How does an antibody grip a helical surface where carboxylates and arginines lie beside aromatic and aliphatic side chains? Covering nonpolar groups is usually favorable, but a charge stripped of its water needs a new partner. The target posing this problem is an RNA polymerase sigma factor 70 region 4 type 2 domain-containing protein from Odoribacteraceae. All structures and binding effects here are computed, not measured, and may be mistaken.

The target sequence: MVREDIYQELYLAITELPEDCREIFWLYFQGKNNKEIAEILSLPEKDVRACKREAIYRLKSRLGGLFFWLQIMRIV

The starting antibody Fv: VH: EVQLVESGGGLVQPGGSLRLSCAASGFTSRRNPFHWVRQAPGKGLEWVAYISPRSGSTSYADSVKGRFTISADTSKNTAYLQMNSLRAEDTAVYYCARSGEVTVEYGGRRVTAYRYYWGQGTLVTVSS VL: DIQMTQSPSSLSASVGDRVTITCRASQSIFYFLAWYQQKPGKAPKLLIYSAIRLASGVPSRFSGSRSGTDFTLTISSLQPEDFATYYCQQHLIRRLTFGQGTKVEIK

Computed backbone of the complex, before any changes:
Amino acid sequence: MVREDIYQELYLAITELPEDCREIFWLYFQGKNNKEIAEILSLPEKDVRACKREAIYRLKSRLGGLFFWLQIMRIV
Amino acid sequence: EVQLVESGGGLVQPGGSLRLSCAASGFTSRRNPFHWVRQAPGKGLEWVAYISPRSGSTSYADSVKGRFTISADTSKNTAYLQMNSLRAEDTAVYYCARSGEVTVEYGGRRVTAYRYYWGQGTLVTVSS
Amino acid sequence: DIQMTQSPSSLSASVGDRVTITCRASQSIFYFLAWYQQKPGKAPKLLIYSAIRLASGVPSRFSGSRSGTDFTLTISSLQPEDFATYYCQQHLIRRLTFGQGTKVEIK
């Protein structure tokens, strides 16, 4: 129950990201660095950095400490 | 009303070319990605290509890399698929698909989610 | 790539039966899964998005569920108009992948 509530809050926060930024965030969340993400998605590294920075900002603003905890637990 | 309308399909000989169009209307944003998805007769759905009008990023299925090129014209809210060096195995109905925003209520909050919209498809037949 | 394994490939059922179709993802896709219904000669029609959310205009007899990487589409009471092929689809990454489909035949 508590775990499912966390999943729903994370899901809803991710869906507020632009579709193409969700993919960048997902790769980051799985441990890929900016260069790896840029290669995988065929994007300039600067675009990966910009989108990742915005995504992290939005998710931290929404989830706060929960976002940090989820990264540590690798619950996704 | 959200709509996707494909056009440009037809009969073509192996080695030939066709250009498909997908005109979008009614979407909240012109920057959502377009996908092309195809379905060969009696077969399942196969993803073909992706473009983000926001970033210009593209991706292709291995089966079409080097032969197909996806593009978008944001001012016309339209995506295109240029298909060159066509083969018999490219015979399929080609669908355009695009995510659109929907509002969902959860826990008393209004949040944005995405669902995919599809066109009706355009038939491409590659035959001698 | 994320592979979607759908089962069964076909089934026959009577009107009023409860029908269950499953998809398993080869890796975590969280809630980024959709279910579609497709009738011959028609484009896929969205039934379920976000794994569990009913699309607008879709009858309430359809439902979706998630348990880890296992996803289920349920038709609580099969109707004659539900004769179709059903597909699951992941949309976590841009390279969309689909289950191979389940053909539902009404007897």

H: and L: mark the antibody's heavy and light chains, each numbered sequentially, and residues without a prefix are the target's. Each candidate is made from the working design, the best so far, and compared with it.

## Candidate 1: serine to leucine

In CDR-H2, H:S55 only grazes D20 and L43. What does H:S55→L do?

It is predicted to be helpful, and it enters the working design. The leucine rests against both residues, and the L:H91 backbone gains a hydrogen bond to R22. The larger, nonpolar side chain probably covers surface that serine leaves open.

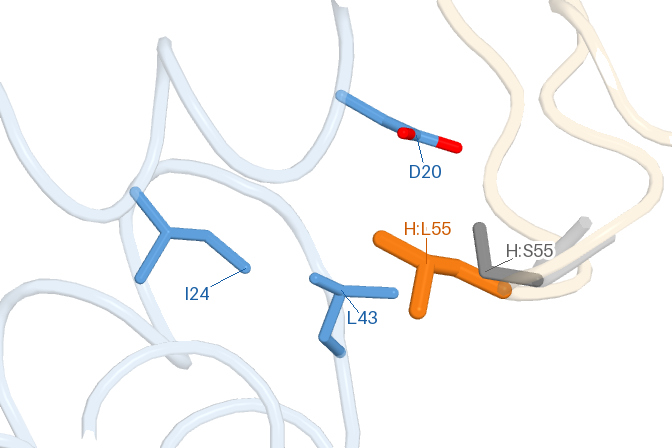
H:S55→L beside D20, I24 and L43, with the old side chain gray, the new one orange and target residues blue. Dashes in these pictures mark polar contacts in a single prediction; the text follows the consensus of the predictions, so the two can differ.

## Candidate 2: arginine in CDR-H2

Nearby, H:S57 hydrogen-bonds to the L41 backbone and touches L43. How does H:S57→R compare?

Predicted binding is weaker, so serine stays. Arginine keeps the L43 contact and forms a salt bridge with E23, but the backbone hydrogen bond goes, as does the packing of H:S52 against D20. An exposed ion pair may not repay those losses.

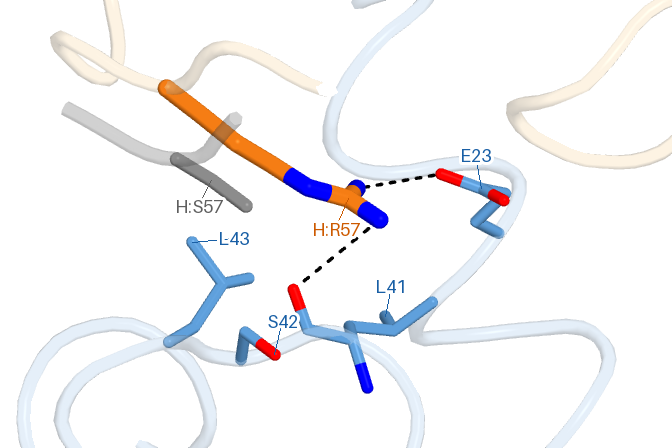
H:S57→R with E23, L41, S42 and L43.

## Candidate 3: changes in both chains

H:Y50 lightly brushes E19, D20 and E23, and H:A113 brushes T15, while L:F32 lies against I14 and R22, and L:L92 against W26. What follows from combining H:Y50→H, H:A113→L, L:F32→Y and L:L92→T?

The candidate is inferior by the score and is dropped. H:L113 reaches E16, L:Y32 hydrogen-bonds to the I14 backbone, and L:T92 makes a backbone hydrogen bond with E23. However, H:S52 loses its packing with D20, and L:H91 its bond to R22. No single substitution can be blamed.

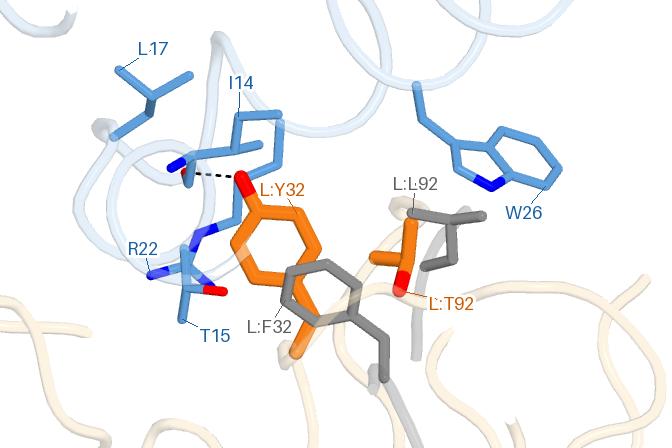
L:F32→Y and L:L92→T with I14, T15, L17, R22 and W26.

## Candidate 4: a CDR-H3 hydroxyl

H:Y106 hydrogen-bonds to Q8 and leans on Q8 and L12. Does removing its hydroxyl with H:Y106→F matter?

The substitution is predicted to be harmless, but without a gain it is not kept. The ring holds its contacts, and L:Y31 now bonds to Q8, perhaps making up for the hydroxyl.

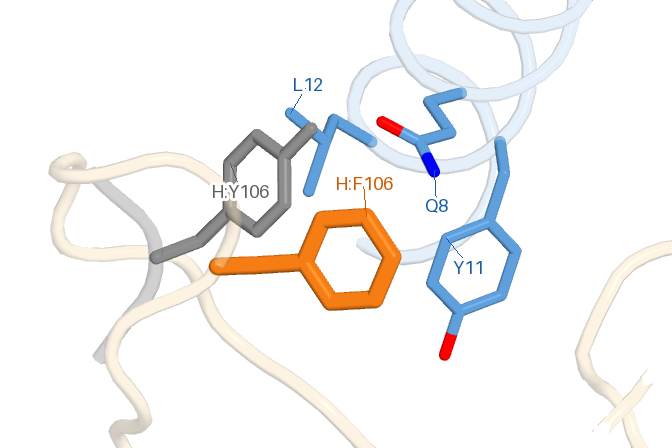
H:Y106→F with Q8, Y11 and L12.

## Candidate 5: smaller side chains in CDR-H3

Besides H:Y106 at Q8 and L12, this loop places H:R109 near the like-charged R62, H:Y114 across E16, L17 and P18, and H:Y116 in a hydrogen bond with E19. Where do H:Y106→T, H:R109→K, H:Y114→D and H:Y116→T lead?

Predicted binding is about the same, and the working design stands. The pose shifts and the tyrosines' contacts largely vanish. H:D114 pairs with R22, though close to the negative E19, and H:E101 pairs with R58. These salt bridges may offset the lost packing.

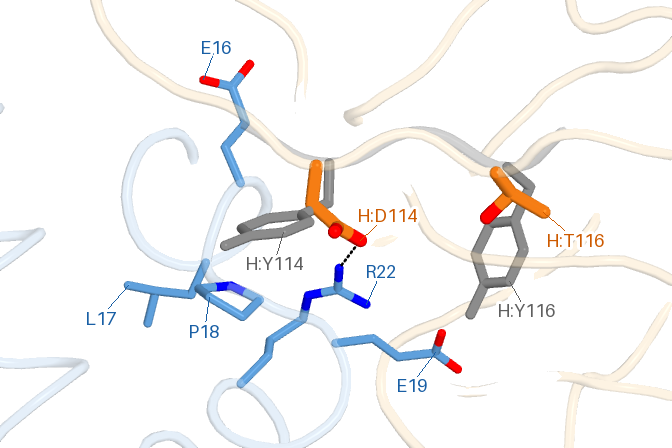
H:Y114→D and H:Y116→T with E16, L17, P18, E19 and R22, the old binder laid onto the new pose.

## Candidate 6: CDR-H3 and the light chain

H:R109 is still near R62, and the H:T112 backbone bonds to E16. L:S28 skims W26, and L:S50 sits against Y11. What about H:R109→H, H:T112→V, L:S28→I and L:S50→R together?

They are expected to reduce affinity and are set aside. The like-charge pairing disappears and L:I28 meets W26, but H:V112 lacks the E16 bond and L:R50 leaves Y11. Those losses may outweigh the gains, though the individual effects cannot be separated.

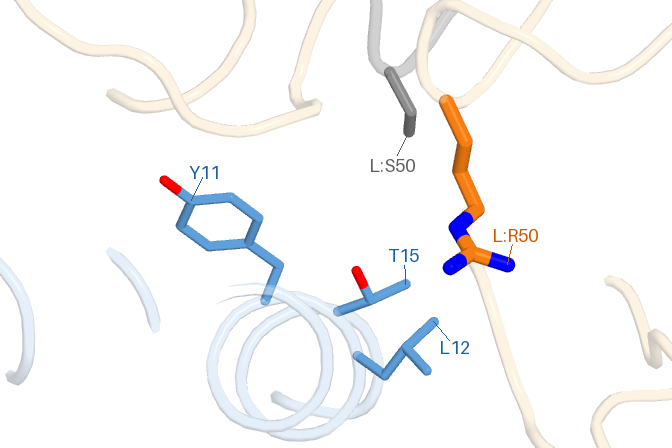
L:S50→R with Y11, L12 and T15.

## Candidate 7: ring or branch

The ring of L:F32, in CDR-L1, contacts I14 and R22. How does L:F32→L fare?

This candidate is predicted to bind more tightly and becomes the working design. Leucine nestles against T15 and R22. Elsewhere, H:L55 reaches C51, H:Y106 bonds to E9, and H:R109 is no longer close to R62. A compact side chain may let the whole Fv settle better than a ring does.

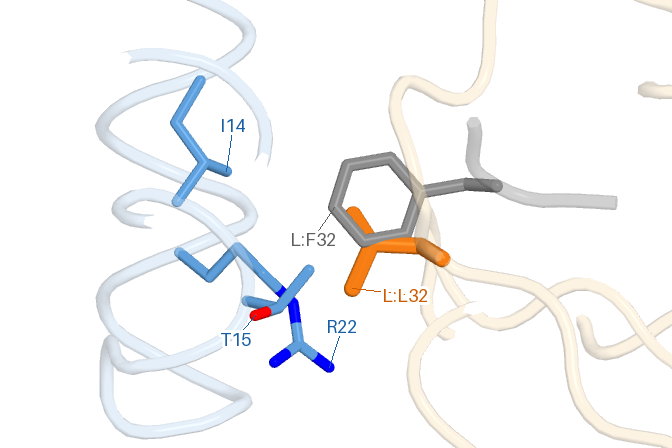
L:F32→L with I14, T15 and R22.

## Candidate 8: isoleucine in CDR-L3

L:R94 engages E23 through packing, a backbone hydrogen bond and a salt bridge. What happens with L:R94→I?

The change is predicted to be harmful, so arginine remains. Only the backbone bond to E23 survives, and CDR-H2 loses contacts with L41 and L43. Isoleucine cannot complement a carboxylate, which likely explains the decline despite a new salt bridge between H:R54 and E54.

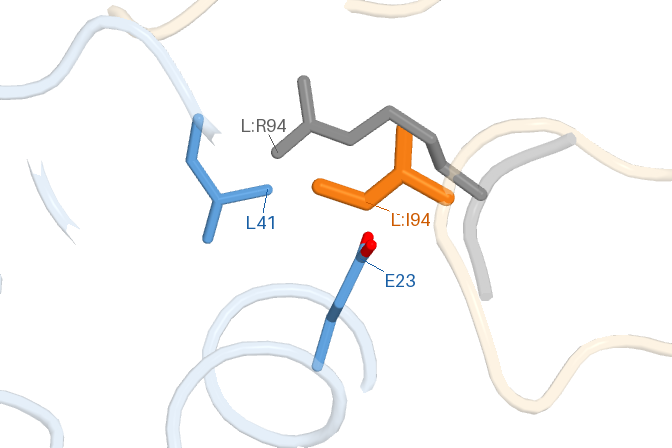
L:R94→I with E23 and L41.

## Candidate 9: a CDR-H3 glutamate

H:E105 has no lasting contact with the target. Does H:E105→T make a difference?

Predicted affinity is essentially unchanged, and the substitution is left out. Threonine finds no partner either, so this charge seems to matter little to the interface.

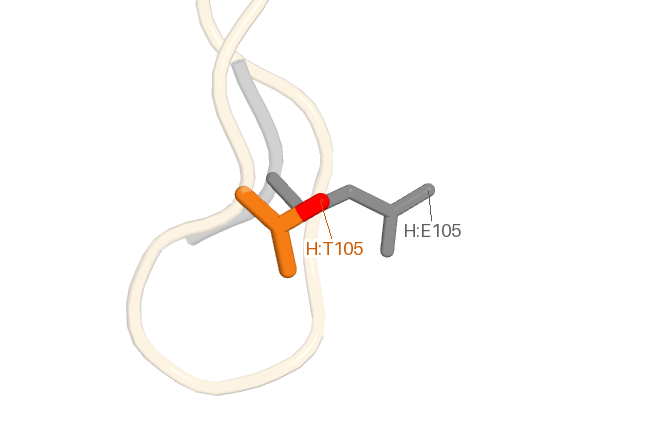
H:E105→T, with no target residue near enough to draw.

## Candidate 10: three loops at once

H:R54 forms a salt bridge with D20, H:V111 touches E16, H:A113 grazes T15 and E16, and L:H91 bonds to R22 through both backbone and side chain. What comes of H:R54→K, H:V111→H, H:A113→N and L:H91→Y?

Predicted binding is stronger, and all four join the working design. H:K54 lies along D20 and pairs with E54. H:H111 hydrogen-bonds to E16 and touches R62, H:N113 hydrogen-bonds to T15, and L:Y91 keeps the backbone bond to R22. Better matching of polar groups is a plausible reason, but the credit belongs to the set.

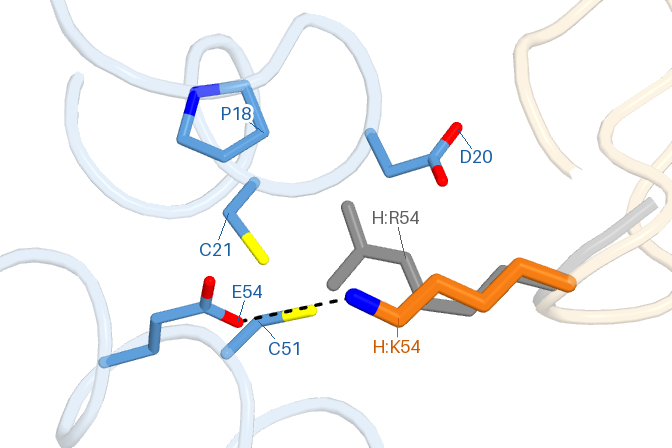
H:R54→K with P18, D20, C21, C51 and E54.

## Candidate 11: arginine in CDR-H3

H:Y106 now hydrogen-bonds to E16 and R62 and rests on the latter. What is the effect of H:Y106→R?

The two designs are about level by the score, so tyrosine stays. Arginine gains a salt bridge with E9 but sits near the positive R62. Attraction and repulsion may cancel, or, as the phenylalanine also suggests, this position may contribute little.

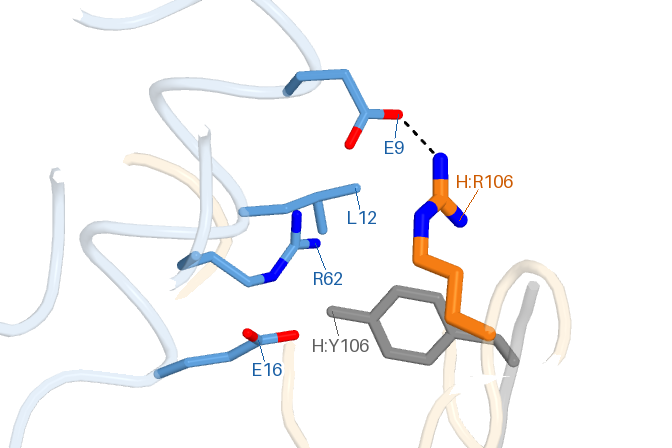
H:Y106→R with E9, L12, E16 and R62.

## Candidate 12: returning to H:S57

In the present working design, H:S57 only skims L41 and L43. What does H:S57→R do in this setting?

It is predicted to be harmless, with no advantage to carry forward. Arginine contacts both leucines and bonds to the L41 backbone, while H:L55 loses C51 and L:R94 loses its backbone bond to E23. Unlike in candidate 2, serine has no hydrogen bond to give up, which may explain the different result.

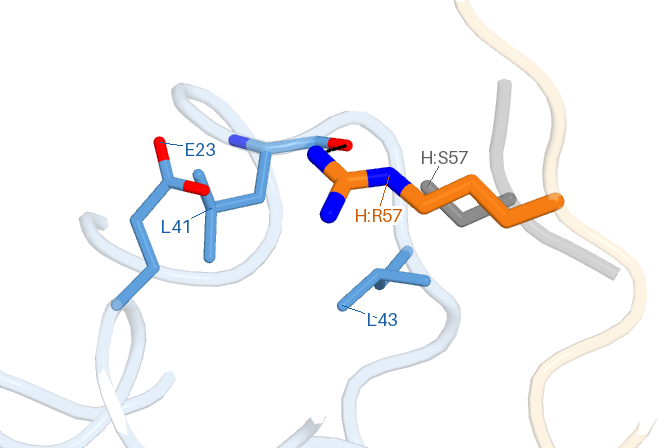
H:S57→R with E23, L41 and L43.

## Candidate 13: the hydroxyl at E19

H:Y116 lies against E19 and hydrogen-bonds to it. How does the interface respond to H:Y116→F?

Predicted binding hardly moves, and tyrosine is retained. Phenylalanine makes only faint contact with E19. That carboxylate also has H:H35 and H:S99 as partners, which probably makes this hydroxyl dispensable.

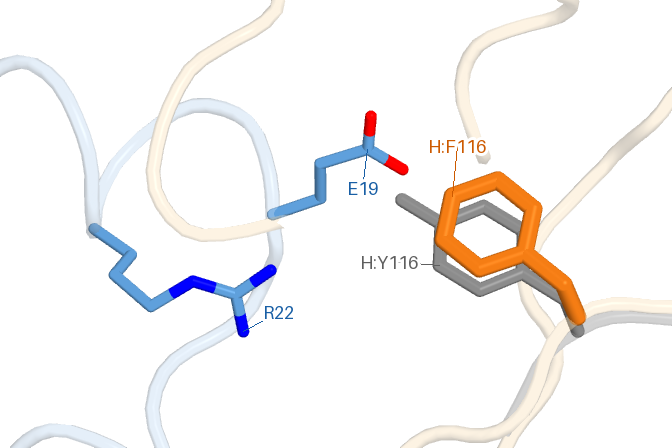
H:Y116→F with E19 and R22.

## Candidate 14: valine to threonine

H:V104, in CDR-H3, makes no persistent contact with the target. What does the similarly shaped but more polar H:V104→T bring?

It is expected neither to enhance nor to reduce affinity, and is not adopted. Threonine also stays clear of the target, apparently leaving its hydroxyl nothing there to engage.

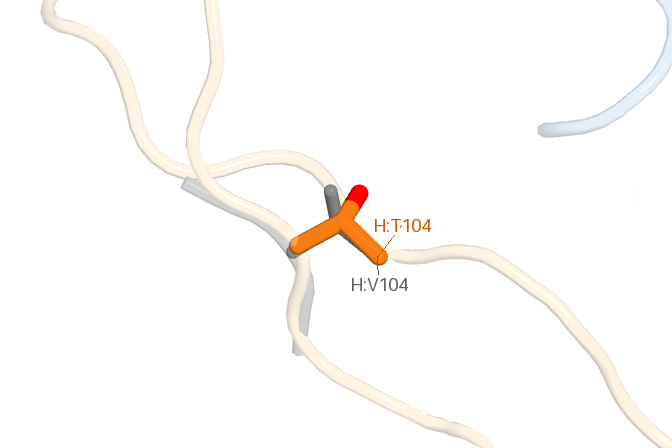
H:V104→T, with no target residue within drawing range.

## Candidate 15: larger heavy-chain residues

H:P33, in CDR-H1, sits against E19 and D20, and H:S99 bonds to E19. H:Y106 bonds to E16 and R62, and H:Y114 covers E16, L17 and P18. How do H:P33→K, H:S99→H, H:Y106→R and H:Y114→W perform together?

The candidate is predicted to bind much more weakly and is discarded. H:K33 pairs with D20, H:H99 bonds to E19 and R22, and H:W114 bonds to the L17 backbone, while H:R106 loses touch with the target. Meanwhile the links from H:H35 to E19, H:S52 to D20 and H:K54 to E54 all break. Added bulk may disrupt this polar network, though no one substitution is shown to be responsible.

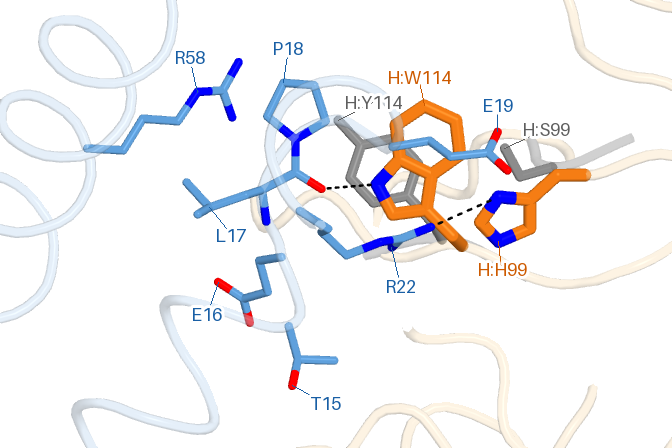
H:Y114→W and H:S99→H with T15, E16, L17, P18, E19, R22 and R58.

## Candidate 16: leucine in CDR-L1

L:F30 occupies a nonpolar patch formed by Y11, I14, W26 and F29. What is the result of L:F30→L?

This substitution is predicted to be harmless but no better, so phenylalanine stays. Leucine loses F29, and L:I93 loses W26, yet the rest of the patch remains covered. Nonpolar bulk seems to count for more here than aromaticity.

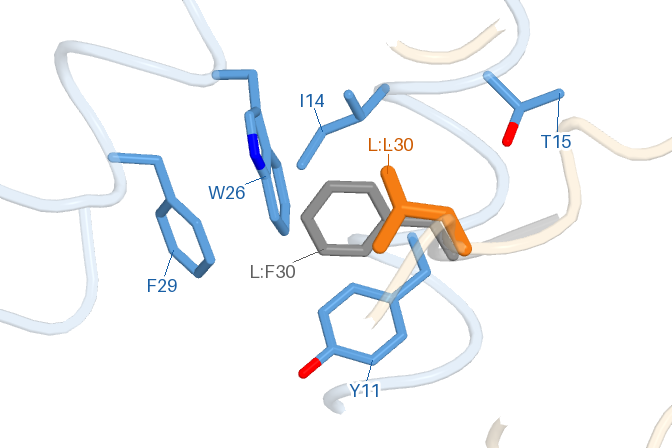
L:F30→L with Y11, I14, T15, W26 and F29.

## Candidate 17: histidines and small alcohols

H:P33 contacts E19 and D20, and H:Y114 spans E16 to P18. L:Y31 lies over Q8, Y11 and L12, and L:R94 pairs with E23. What is the outcome of H:P33→H, H:Y114→T, L:Y31→S and L:R94→H?

The candidate is far inferior by the score, and the working design is kept. H:H33 hydrogen-bonds to D20, H:T114 to R22 and L:H94 to E23. But both tyrosines' packing and the E23 salt bridge disappear, along with the links from H:H35 to E19, H:K54 to E54 and L:Y91 to R22. The new hydrogen bonds probably cannot cover such widespread losses.

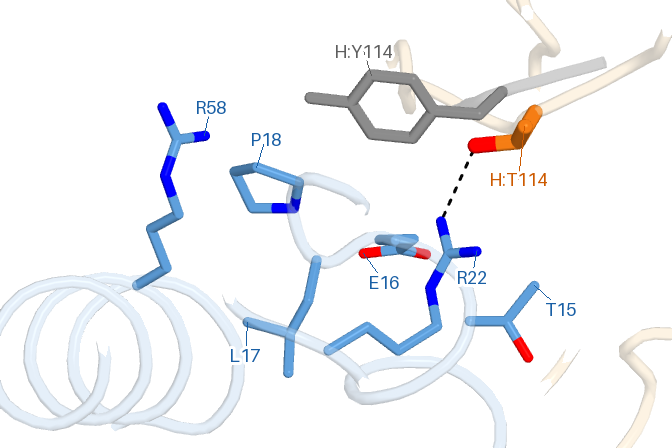
H:Y114→T with T15, E16, L17, P18, R22 and R58.

## What the target asks of a binder

The best design overall is candidate 10, carrying H:R54→K, H:S55→L, H:V111→H, H:A113→N, L:F32→L and L:H91→Y. It is far superior to the start by the score, and its interface is modelled with confidence.

Its sequences: VH: EVQLVESGGGLVQPGGSLRLSCAASGFTSRRNPFHWVRQAPGKGLEWVAYISPKLGSTSYADSVKGRFTISADTSKNTAYLQMNSLRAEDTAVYYCARSGEVTVEYGGRRHTNYRYYWGQGTLVTVSS VL: DIQMTQSPSSLSASVGDRVTITCRASQSIFYLLAWYQQKPGKAPKLLIYSAIRLASGVPSRFSGSRSGTDFTLTISSLQPEDFATYYCQQYLIRRLTFGQGTKVEIK

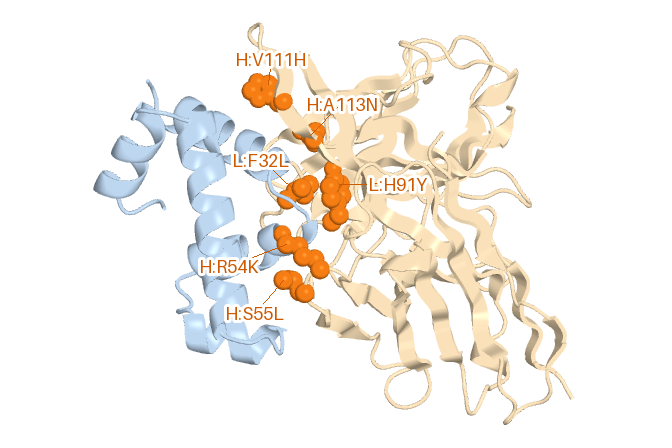
The final complex, with the target pale blue, the antibody pale orange and side chains that differ from the start as orange spheres.

The predictions favor leucine at H:55, against D20, L43 and C51, and at L:32, against T15 and R22. They also favor a positive side chain at L:94 to meet E23. Each preference rests on a single substitution. The patch around W26 accepts either phenylalanine or leucine at L:30.

Along the polar stretch, the predictions favor H:K54 toward E54, H:H111 toward E16, H:N113 toward T15 and L:Y91 at R22, though only as a group. They also favor preserving the arrangement of H:P33, H:H35, H:S52 and H:S99 around E19 and D20. Both of the largest predicted declines replace H:P33 and H:Y114 among other changes. Since H:Y114 is also replaced in a neutral candidate, the proline is the stronger suspect, although it is never tested alone.

H:104, H:105, H:106 and H:116 tolerate the single substitutions tried, without predicted gain. What the predictions discourage is removing the charge that meets E23, crowding E19 and D20, and adding a salt bridge at the expense of established hydrogen bonds and packing.